The target is an HMG box domain-containing protein from the fungal family Gigasporaceae, possibly just one domain of it. The site is mostly helical and mixes hydrophobic side chains with acidic and other polar ones.

Target sequence: MDMNTKREVDNFVSHLENPVIFPGIFQLDINSYIRPLQHKINIKQTNRKQFTAYDLLKKRVTEEGRIINVTNGYVISQSTNKIWQNMSFDQKNVFVDYAREIRSSIRN

Our starting binder, a nanobody: QLQLVESGGGLVQAGGSMRLSCAASGTIFPPYMGWHRQAPGKQRELVAKIFLESPDYDDSVKGRFTISRDNTKNTVYLQMNSLKVEDTAVYYCAARDPVTGRWVYWGQGTQVTVSS

In silico complex, binder last:
């Protein structure tokens, strides 16, 4: 990993962990995930069990990246990893609970 | 940044019913909301919590109390049926801080008194 990419990951993680930004990462409108996921299941591009709490965090990190023009897939993935590893069990459970609610709202 | 205001408390006879309301105002309507209560001389205890539409209850109120959520009104309700004298307490609406995972936003409390 080159030093520019490593710096971009560190900068993005610092942005995400900013006290102004970080609380918003835990705010999901599950309706925006249910309809697209239901469609993919209907056309057999995915299944209900492949949807995880980590995937939800990654979607939120991706959305935050778009706001500040951070779109490199490696940077998104590495930043999501670092945020996830730094989260407490209670913080991770927010995403587990969201994933459970989303899965309960879709049909196989 | 988040304000919680309870209403609906008062005096009720044992066996009666009462509904508490908690209006949330702010930029975020938290996914984790709950009702706690504190009886005289006792520690505050969780009574019911709700994550989005999914409730969970303390065993002492299960089957008698119902927590529900109205996202269009940013309001959480506690329907209390078959009230007992031991349900007498100050009831507090609360919300979790998503960053710490702890109950940190609290309303002022509303008194519920159940007479025999």
């Amino acid at each position: 990993m080159d030093m520019n990419t490593k710096r971009e990951v560190d900068n993005f993680v610092s942005h995400l962990e900013n006290p102004v930004i970080f609380p918003g990462i835990f705010q999901l409108d599950i309706n925006s995930y249910i309809r697209p996921l239901q469609h993919k299941i209907n056309i057999k591009q995915t299944n209900r069990k492949q949807f995880t709490a980590y995937d939800l965090l990654k979607k939120r990190v991706t959305e935050e990246g778009r706001i500040i023009n951070v779109t490199n897939g490696y940077v998104i993935s590495q930043s999501t990893n670092k945020i996830w590893q730094n989260m407490s069990f209670d913080q991770k459970n927010v995403f587990v609970d969201y994933a459970r609610e989303i899965r309960s709202s879709i049909r196989n | 940044q988040l304000q919680l205001v309870e209403s609906g408390g008062g005096l009720v006879q044992a066996g009666g019913s009462m509904r508490l309301s908690c209006a949330a105002s702010g930029t975020i309507f938290p996914p984790y909301m709950g009702w706690h209560r504190q009886a005289p001389g006792k520690q505050r205890e969780l009574v019911a919590k709700i994550f989005l539409e999914s409730p969970d209850y303390d065993d002492s109120v299960k089957g008698r109390f119902t927590i529900s959520r109205d996202n269009t009104k940013n309001t959480v309700y506690l329907q209390m049926n078959s009230l007992k004298v031991e349900d007498t307490a100050v009831y507090y609406c609360a919300a979790r801080d998503p960053v710490t995972g702890r109950w940190v936003y609290w309303g002022q409390g509303t008194q519920v008194t159940v007479s025999s």

Numbering runs sequentially along each chain, not by an antibody scheme. Every structure and every effect on binding here is a computational prediction, not a measurement.

In the binder's CDR1 loop, Ile28 rests on target Gln27 and Pro31 on Tyr98, while Tyr32 meets Val94 and Asp97. In CDR2, Phe51, Leu52 and Ser54 together reach target Ile30, Asp97, Tyr98 and Glu101. In CDR3, Pro98 and Val99 cover target Phe22, Pro23, Phe26 and Gln91. Each design is made from, and compared with, the best so far, which we call the reference.

## Design 1: F51K

Is F51K a good idea or a bad idea for binding? A bad idea; predicted binding drops. The binder's Phe51 lies against target Asp97 and Tyr98, and with lysine there the nanobody cannot be placed reliably. A positive charge near aspartate is tempting, but it apparently cannot replace the ring's packing.

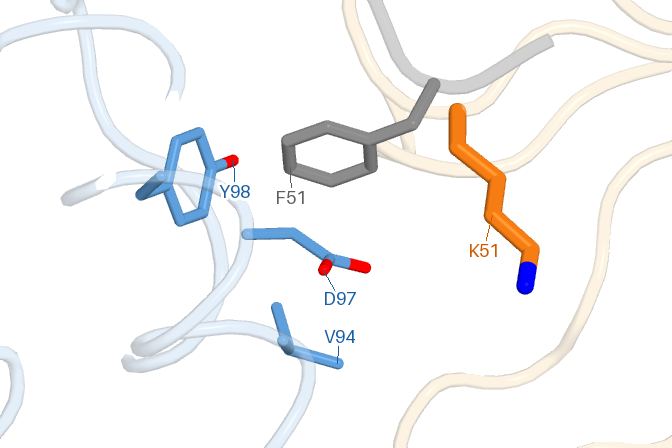
F51K beside target Val94, Asp97 and Tyr98, with the old side chain gray, the new one orange and the target's residues blue. The close-ups each come from a single predicted structure, whose polar contacts are dashed; a bond that most other predictions lack is treated as absent in the text.

## Design 2: I28W/V99G

Is I28W/V99G better than the reference, worse, or the same? Worse, by prediction. Binder Ile28 touches target Gln27, while Val99 sits against target Phe22 and Pro23 and hydrogen-bonds to Gln91 through the backbone. The variant has no dependable pose, so the cause could be tryptophan's bulk, glycine's missing side chain, or both.

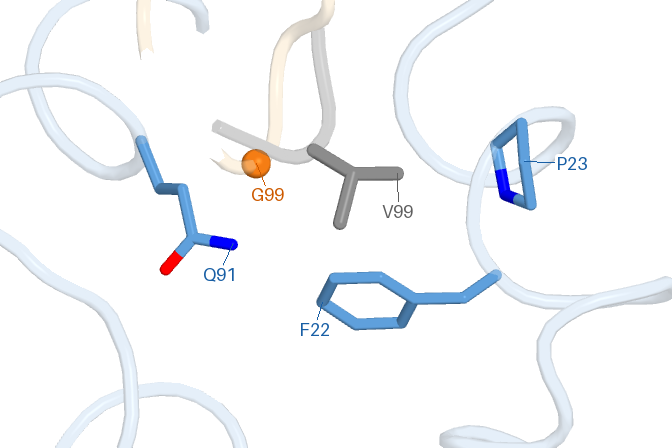
V99G with target Phe22, Pro23 and Gln91.

## Design 3: F51H/L52H

Which direction does binding move with F51H/L52H? Steeply downward, in the prediction. The binder's Phe51 and Leu52 together cover target Ile30, Asp97, Tyr98 and Glu101, and with histidines no convincing complex emerges. Histidine is probably too polar for this patch, though we cannot divide the blame between the positions.

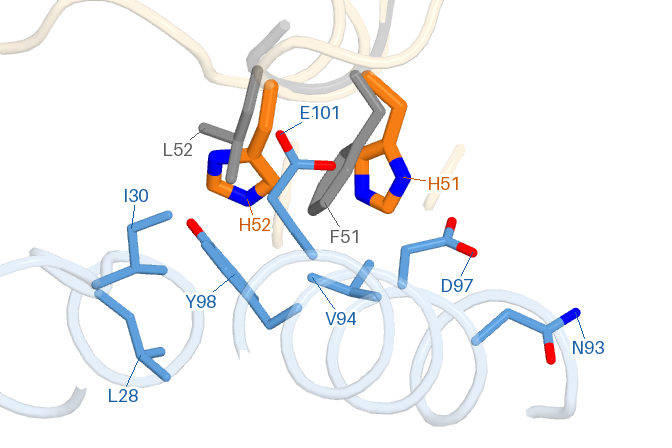
F51H/L52H laid onto the reference pose, near target Ile30, Asp97, Tyr98 and Glu101.

## Design 4: E53S/D56K

Is binding enhanced by E53S/D56K? Yes, predicted binding is enhanced. Binder Glu53 only grazes target Glu101, whereas Ser53 hydrogen-bonds to it through both backbone and side chain. Position 56 makes no lasting contact before or after. Both substitutions remove negative charge from a loop facing an acidic helix, so either may contribute. Both go into the new reference.

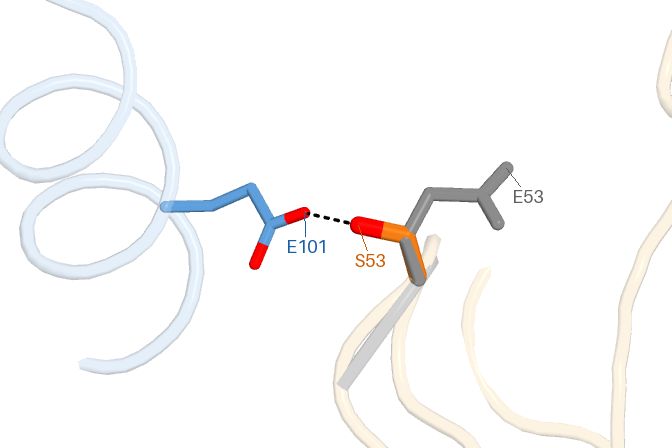
E53S next to target Glu101.

## Design 5: S54H

What about S54H, good idea or bad? Bad; computed affinity falls. Binder Ser54 hydrogen-bonds to target Glu101. Histidine keeps that bond, leans on the same glutamate and adds a bond to target Ser104. Elsewhere, however, binder Ile28 leaves Gln27 and Tyr32 leaves Val94, suggesting that the larger side chain makes its local gains at CDR1's expense.

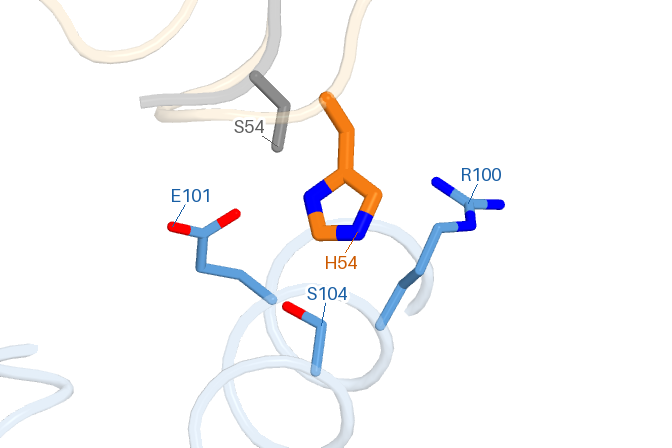
S54H with target Arg100, Glu101 and Ser104.

## Design 6: P31L/P98L

Would you call P31L/P98L better, worse, or the same? It is predicted to be worse. Binder residue 31 loses most of its contact with target Tyr98, and binder residue 98 moves from target Phe26 to Val94. The binder's Ser54 gains a backbone bond to Glu101, but its Ile28 and Tyr32 come off Gln27 and Val94, and its Lys56 nears the like charge of target Arg100. Proline restrains a loop, so either replacement could cause this rearrangement.

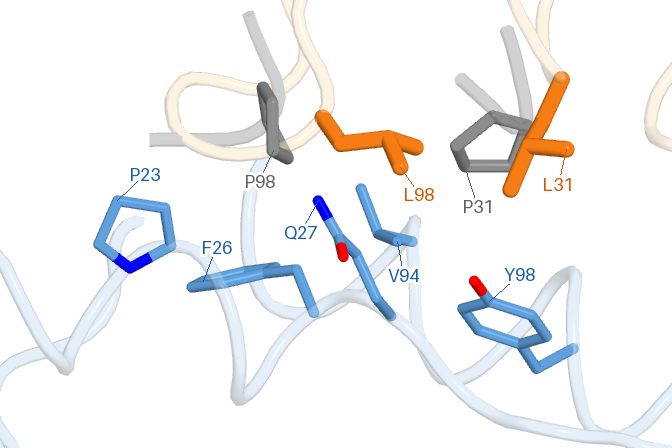
P31L/P98L among target Phe26, Val94 and Tyr98.

## Design 7: F29Y/Y32I

Which way does F29Y/Y32I move binding? Downward, as modelled. Binder Tyr29 gains a backbone hydrogen bond to target Gln27, but Ile32 keeps none of Tyr32's hold on target Val94 and Asp97. Binder Arg96 forms a salt bridge with Asp90, while Ile28 loses Gln27 and Ser53 its bonds to Glu101. Removing Tyr32 is a plausible cause, though this pair does not isolate it.

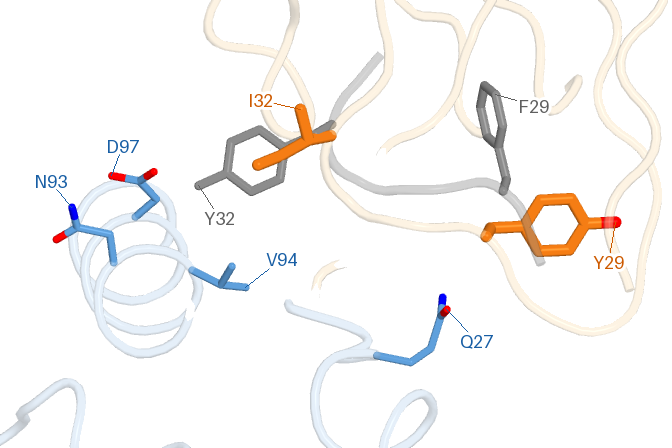
F29Y/Y32I with target Gln27, Val94 and Asp97.

## Design 8: I28E

Does I28E enhance binding? No, expected binding is diminished. Binder Ile28 rests against target Gln27, which glutamate hardly reaches. The lost packing may matter, or the cost may lie in bringing more negative charge toward an acidic site.

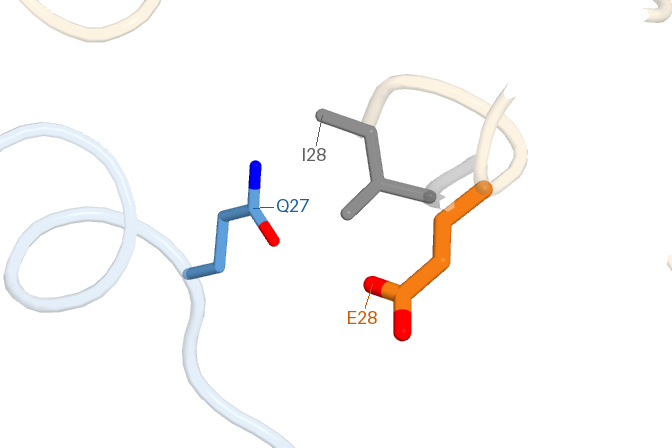
I28E beside target Gln27.

## Design 9: F29L

And F29L, a good idea or a bad one? A good one; predicted affinity rises. Binder Phe29 only brushes target Gln27, and Leu29 has no persistent contact. Binder Val99 gains packing against target Phe26, while Ile28 and Pro31 lose theirs against Gln27 and Tyr98. The contacts do not clearly explain the gain, which may be indirect. F29L joins the reference.

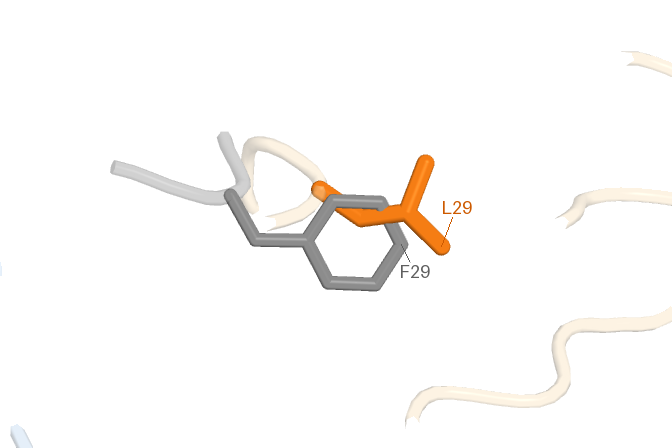
F29L, with no target residue close enough to be drawn.

## Design 10: L52R

Is L52R better, worse, or the same for binding? Far worse, the prediction says. Binder Leu52 nestles among target Ile30, Tyr98 and Glu101, and with arginine no trustworthy pose is found. Arginine could in principle pair with the glutamate, but a long, charged side chain probably fits poorly against the isoleucine and tyrosine.

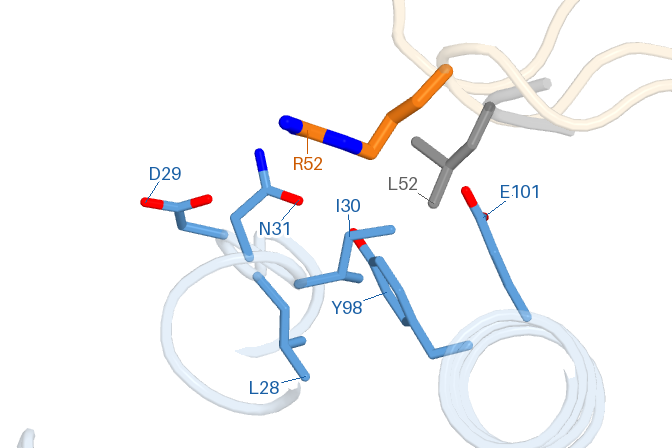
L52R near target Ile30, Tyr98 and Glu101.

## Design 11: S53K

Where does binding go with S53K? Nowhere; the prediction stays about flat. Like serine, lysine at binder position 53 makes a backbone hydrogen bond to target Glu101. Such a bond needs no particular side chain, which may explain the tolerance. The reference keeps Ser53.

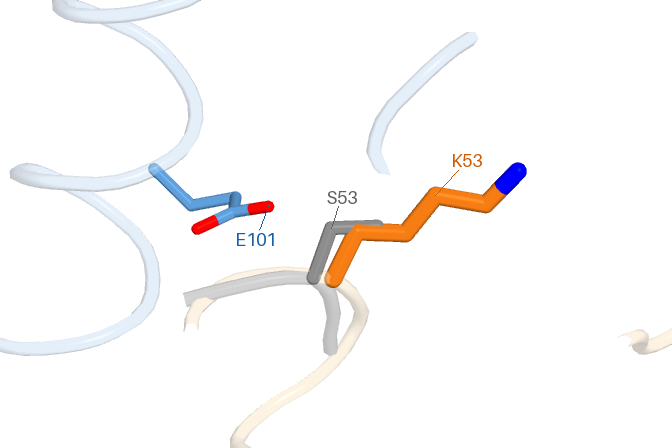
S53K next to target Glu101.

## Design 12: Y32R

Is binding enhanced by Y32R? No, computed binding is greatly diminished. Binder Tyr32 lies across target Val94 and Asp97 and hydrogen-bonds to the aspartate, whereas the arginine variant has no reliable placement. A flexible, charged chain seems a poor substitute for a rigid ring tipped with a hydroxyl.

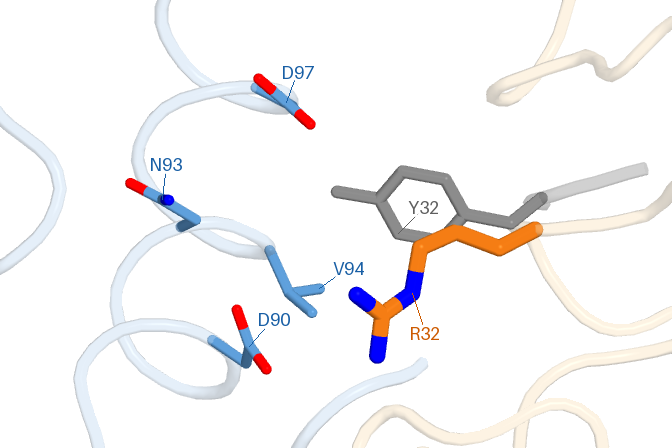
Y32R with target Asp90, Asn93, Val94 and Asp97.

## Design 13: Y32R/F51M

Good idea or bad, Y32R/F51M? Bad; modelled binding drops sharply. Binder Arg32 trades the tyrosine's contacts for a salt bridge with target Asp90, and Met51 keeps Asp97 but loses Tyr98. The nanobody shifts, bringing its Ile28 onto target Asp29 and its Pro31 onto Tyr98. Meanwhile its Leu52 leaves Ile30, and Ser53 and Ser54 lose bonds to Glu101. The new contacts apparently cannot repay the damage to CDR2's grip.

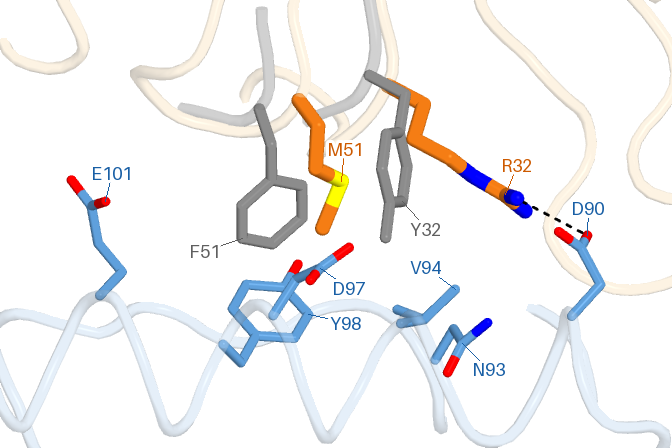
Y32R/F51M among target Asp90, Asp97 and Tyr98.

## Design 14: R96H/V99M

Does R96H/V99M come out better, worse, or the same? Far worse in predicted binding. Binder Arg96 skims target Asp90 and Val94, while His96 holds no stable contact. Binder Met99 retains valine's contacts with Phe22, Pro23 and Gln91 but loses Phe26. That loss, or the removal of positive charge near Asp90, may contribute, but these modest changes do not fully explain so large a fall.

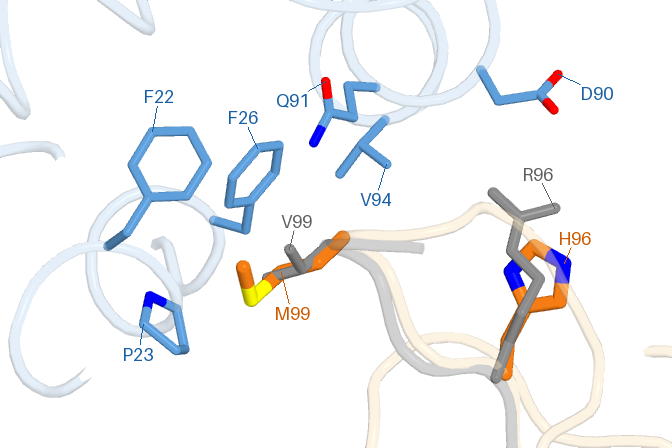
R96H/V99M with target Phe22, Pro23, Phe26 and Asp90.

## Design 15: Y32M/F51Y

In which direction does Y32M/F51Y take binding? Far downward, by computation. Binder Met32 loses the tyrosine's contacts, and Tyr51 adds a hydrogen bond to target Asp97 but gives up Tyr98. The pose moves, putting binder Ile28 on target Leu28 and Asp29. Binder Leu52 exchanges Ile30 and Glu101 for Asp97, and Ser53 loses its backbone bond to Glu101. As in design 13, the original aromatic pair seems to help position the nanobody.

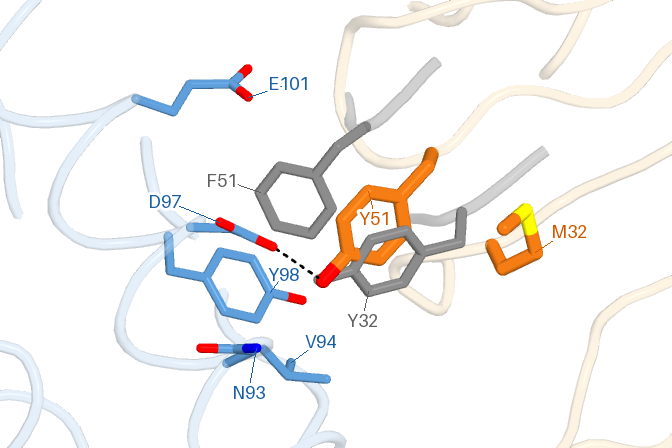
Y32M/F51Y near target Val94, Asp97, Tyr98 and Glu101.

## Design 16: P98L/G101V

Does P98L/G101V enhance binding? Yes, it is predicted to. Binder Leu98 keeps proline's contact with target Phe26. Where binder Gly101 scarcely reaches target Asp90, Val101 fits against Asp90, Gln91 and Val94. That added packing is a plausible explanation, but neither substitution is tested alone, and P98L has a different partner and reference in design 6. Both are kept.

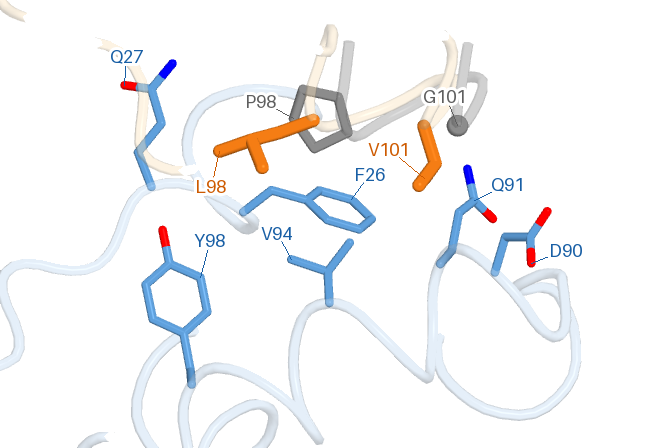
P98L/G101V with target Phe26, Asp90, Gln91 and Val94.

## What the target wants

Design 16 is the best overall. It carries F29L/E53S/D56K/P98L/G101V, has a confidently modelled interface, and is predicted to bind far better than the starting nanobody.

Its sequence: QLQLVESGGGLVQAGGSMRLSCAASGTILPPYMGWHRQAPGKQRELVAKIFLSSPKYDDSVKGRFTISRDNTKNTVYLQMNSLKVEDTAVYYCAARDLVTVRWVYWGQGTQVTVSS

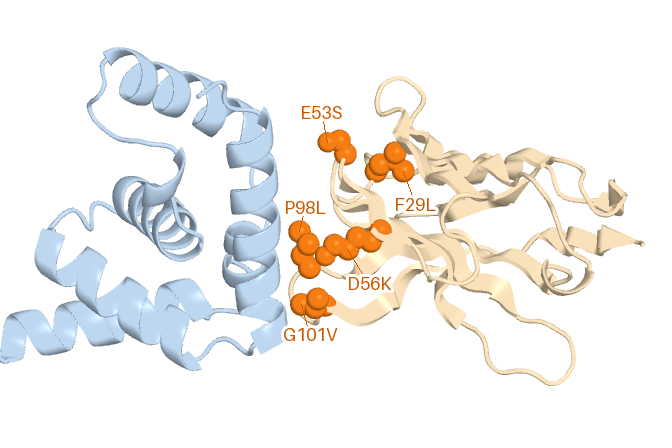
The whole final complex, with the target pale blue, the binder pale orange and the side chains that differ from the start as orange spheres.

The predictions favor an aromatic and hydrophobic center: binder Tyr32 packing and hydrogen-bonding at target Asp97, Phe51 against Asp97 and Tyr98, and Leu52 among Ile30, Tyr98 and Glu101. Beside it, they favor hydrogen bonds to target Glu101 from binder positions 53 and 54. Serine or lysine serves at 53, while serine outperforms histidine at 54.

In CDR3, they favor aliphatic side chains: Leu98 on target Phe26, Val99 on Phe22, Pro23 and Phe26 with a backbone bond to Gln91, and Val101 on Asp90, Gln91 and Val94. The best design also has Leu29 and Lys56, neither with a lasting target contact, and retains Arg96.

The predictions argue against glutamate at binder position 28, against changing Arg96 and Val99 together to histidine and methionine, and against replacing Tyr32, Phe51 or Leu52 with positively charged side chains. Although the site is acidic, positive charge appears acceptable at its rim and costly where it displaces the central packing.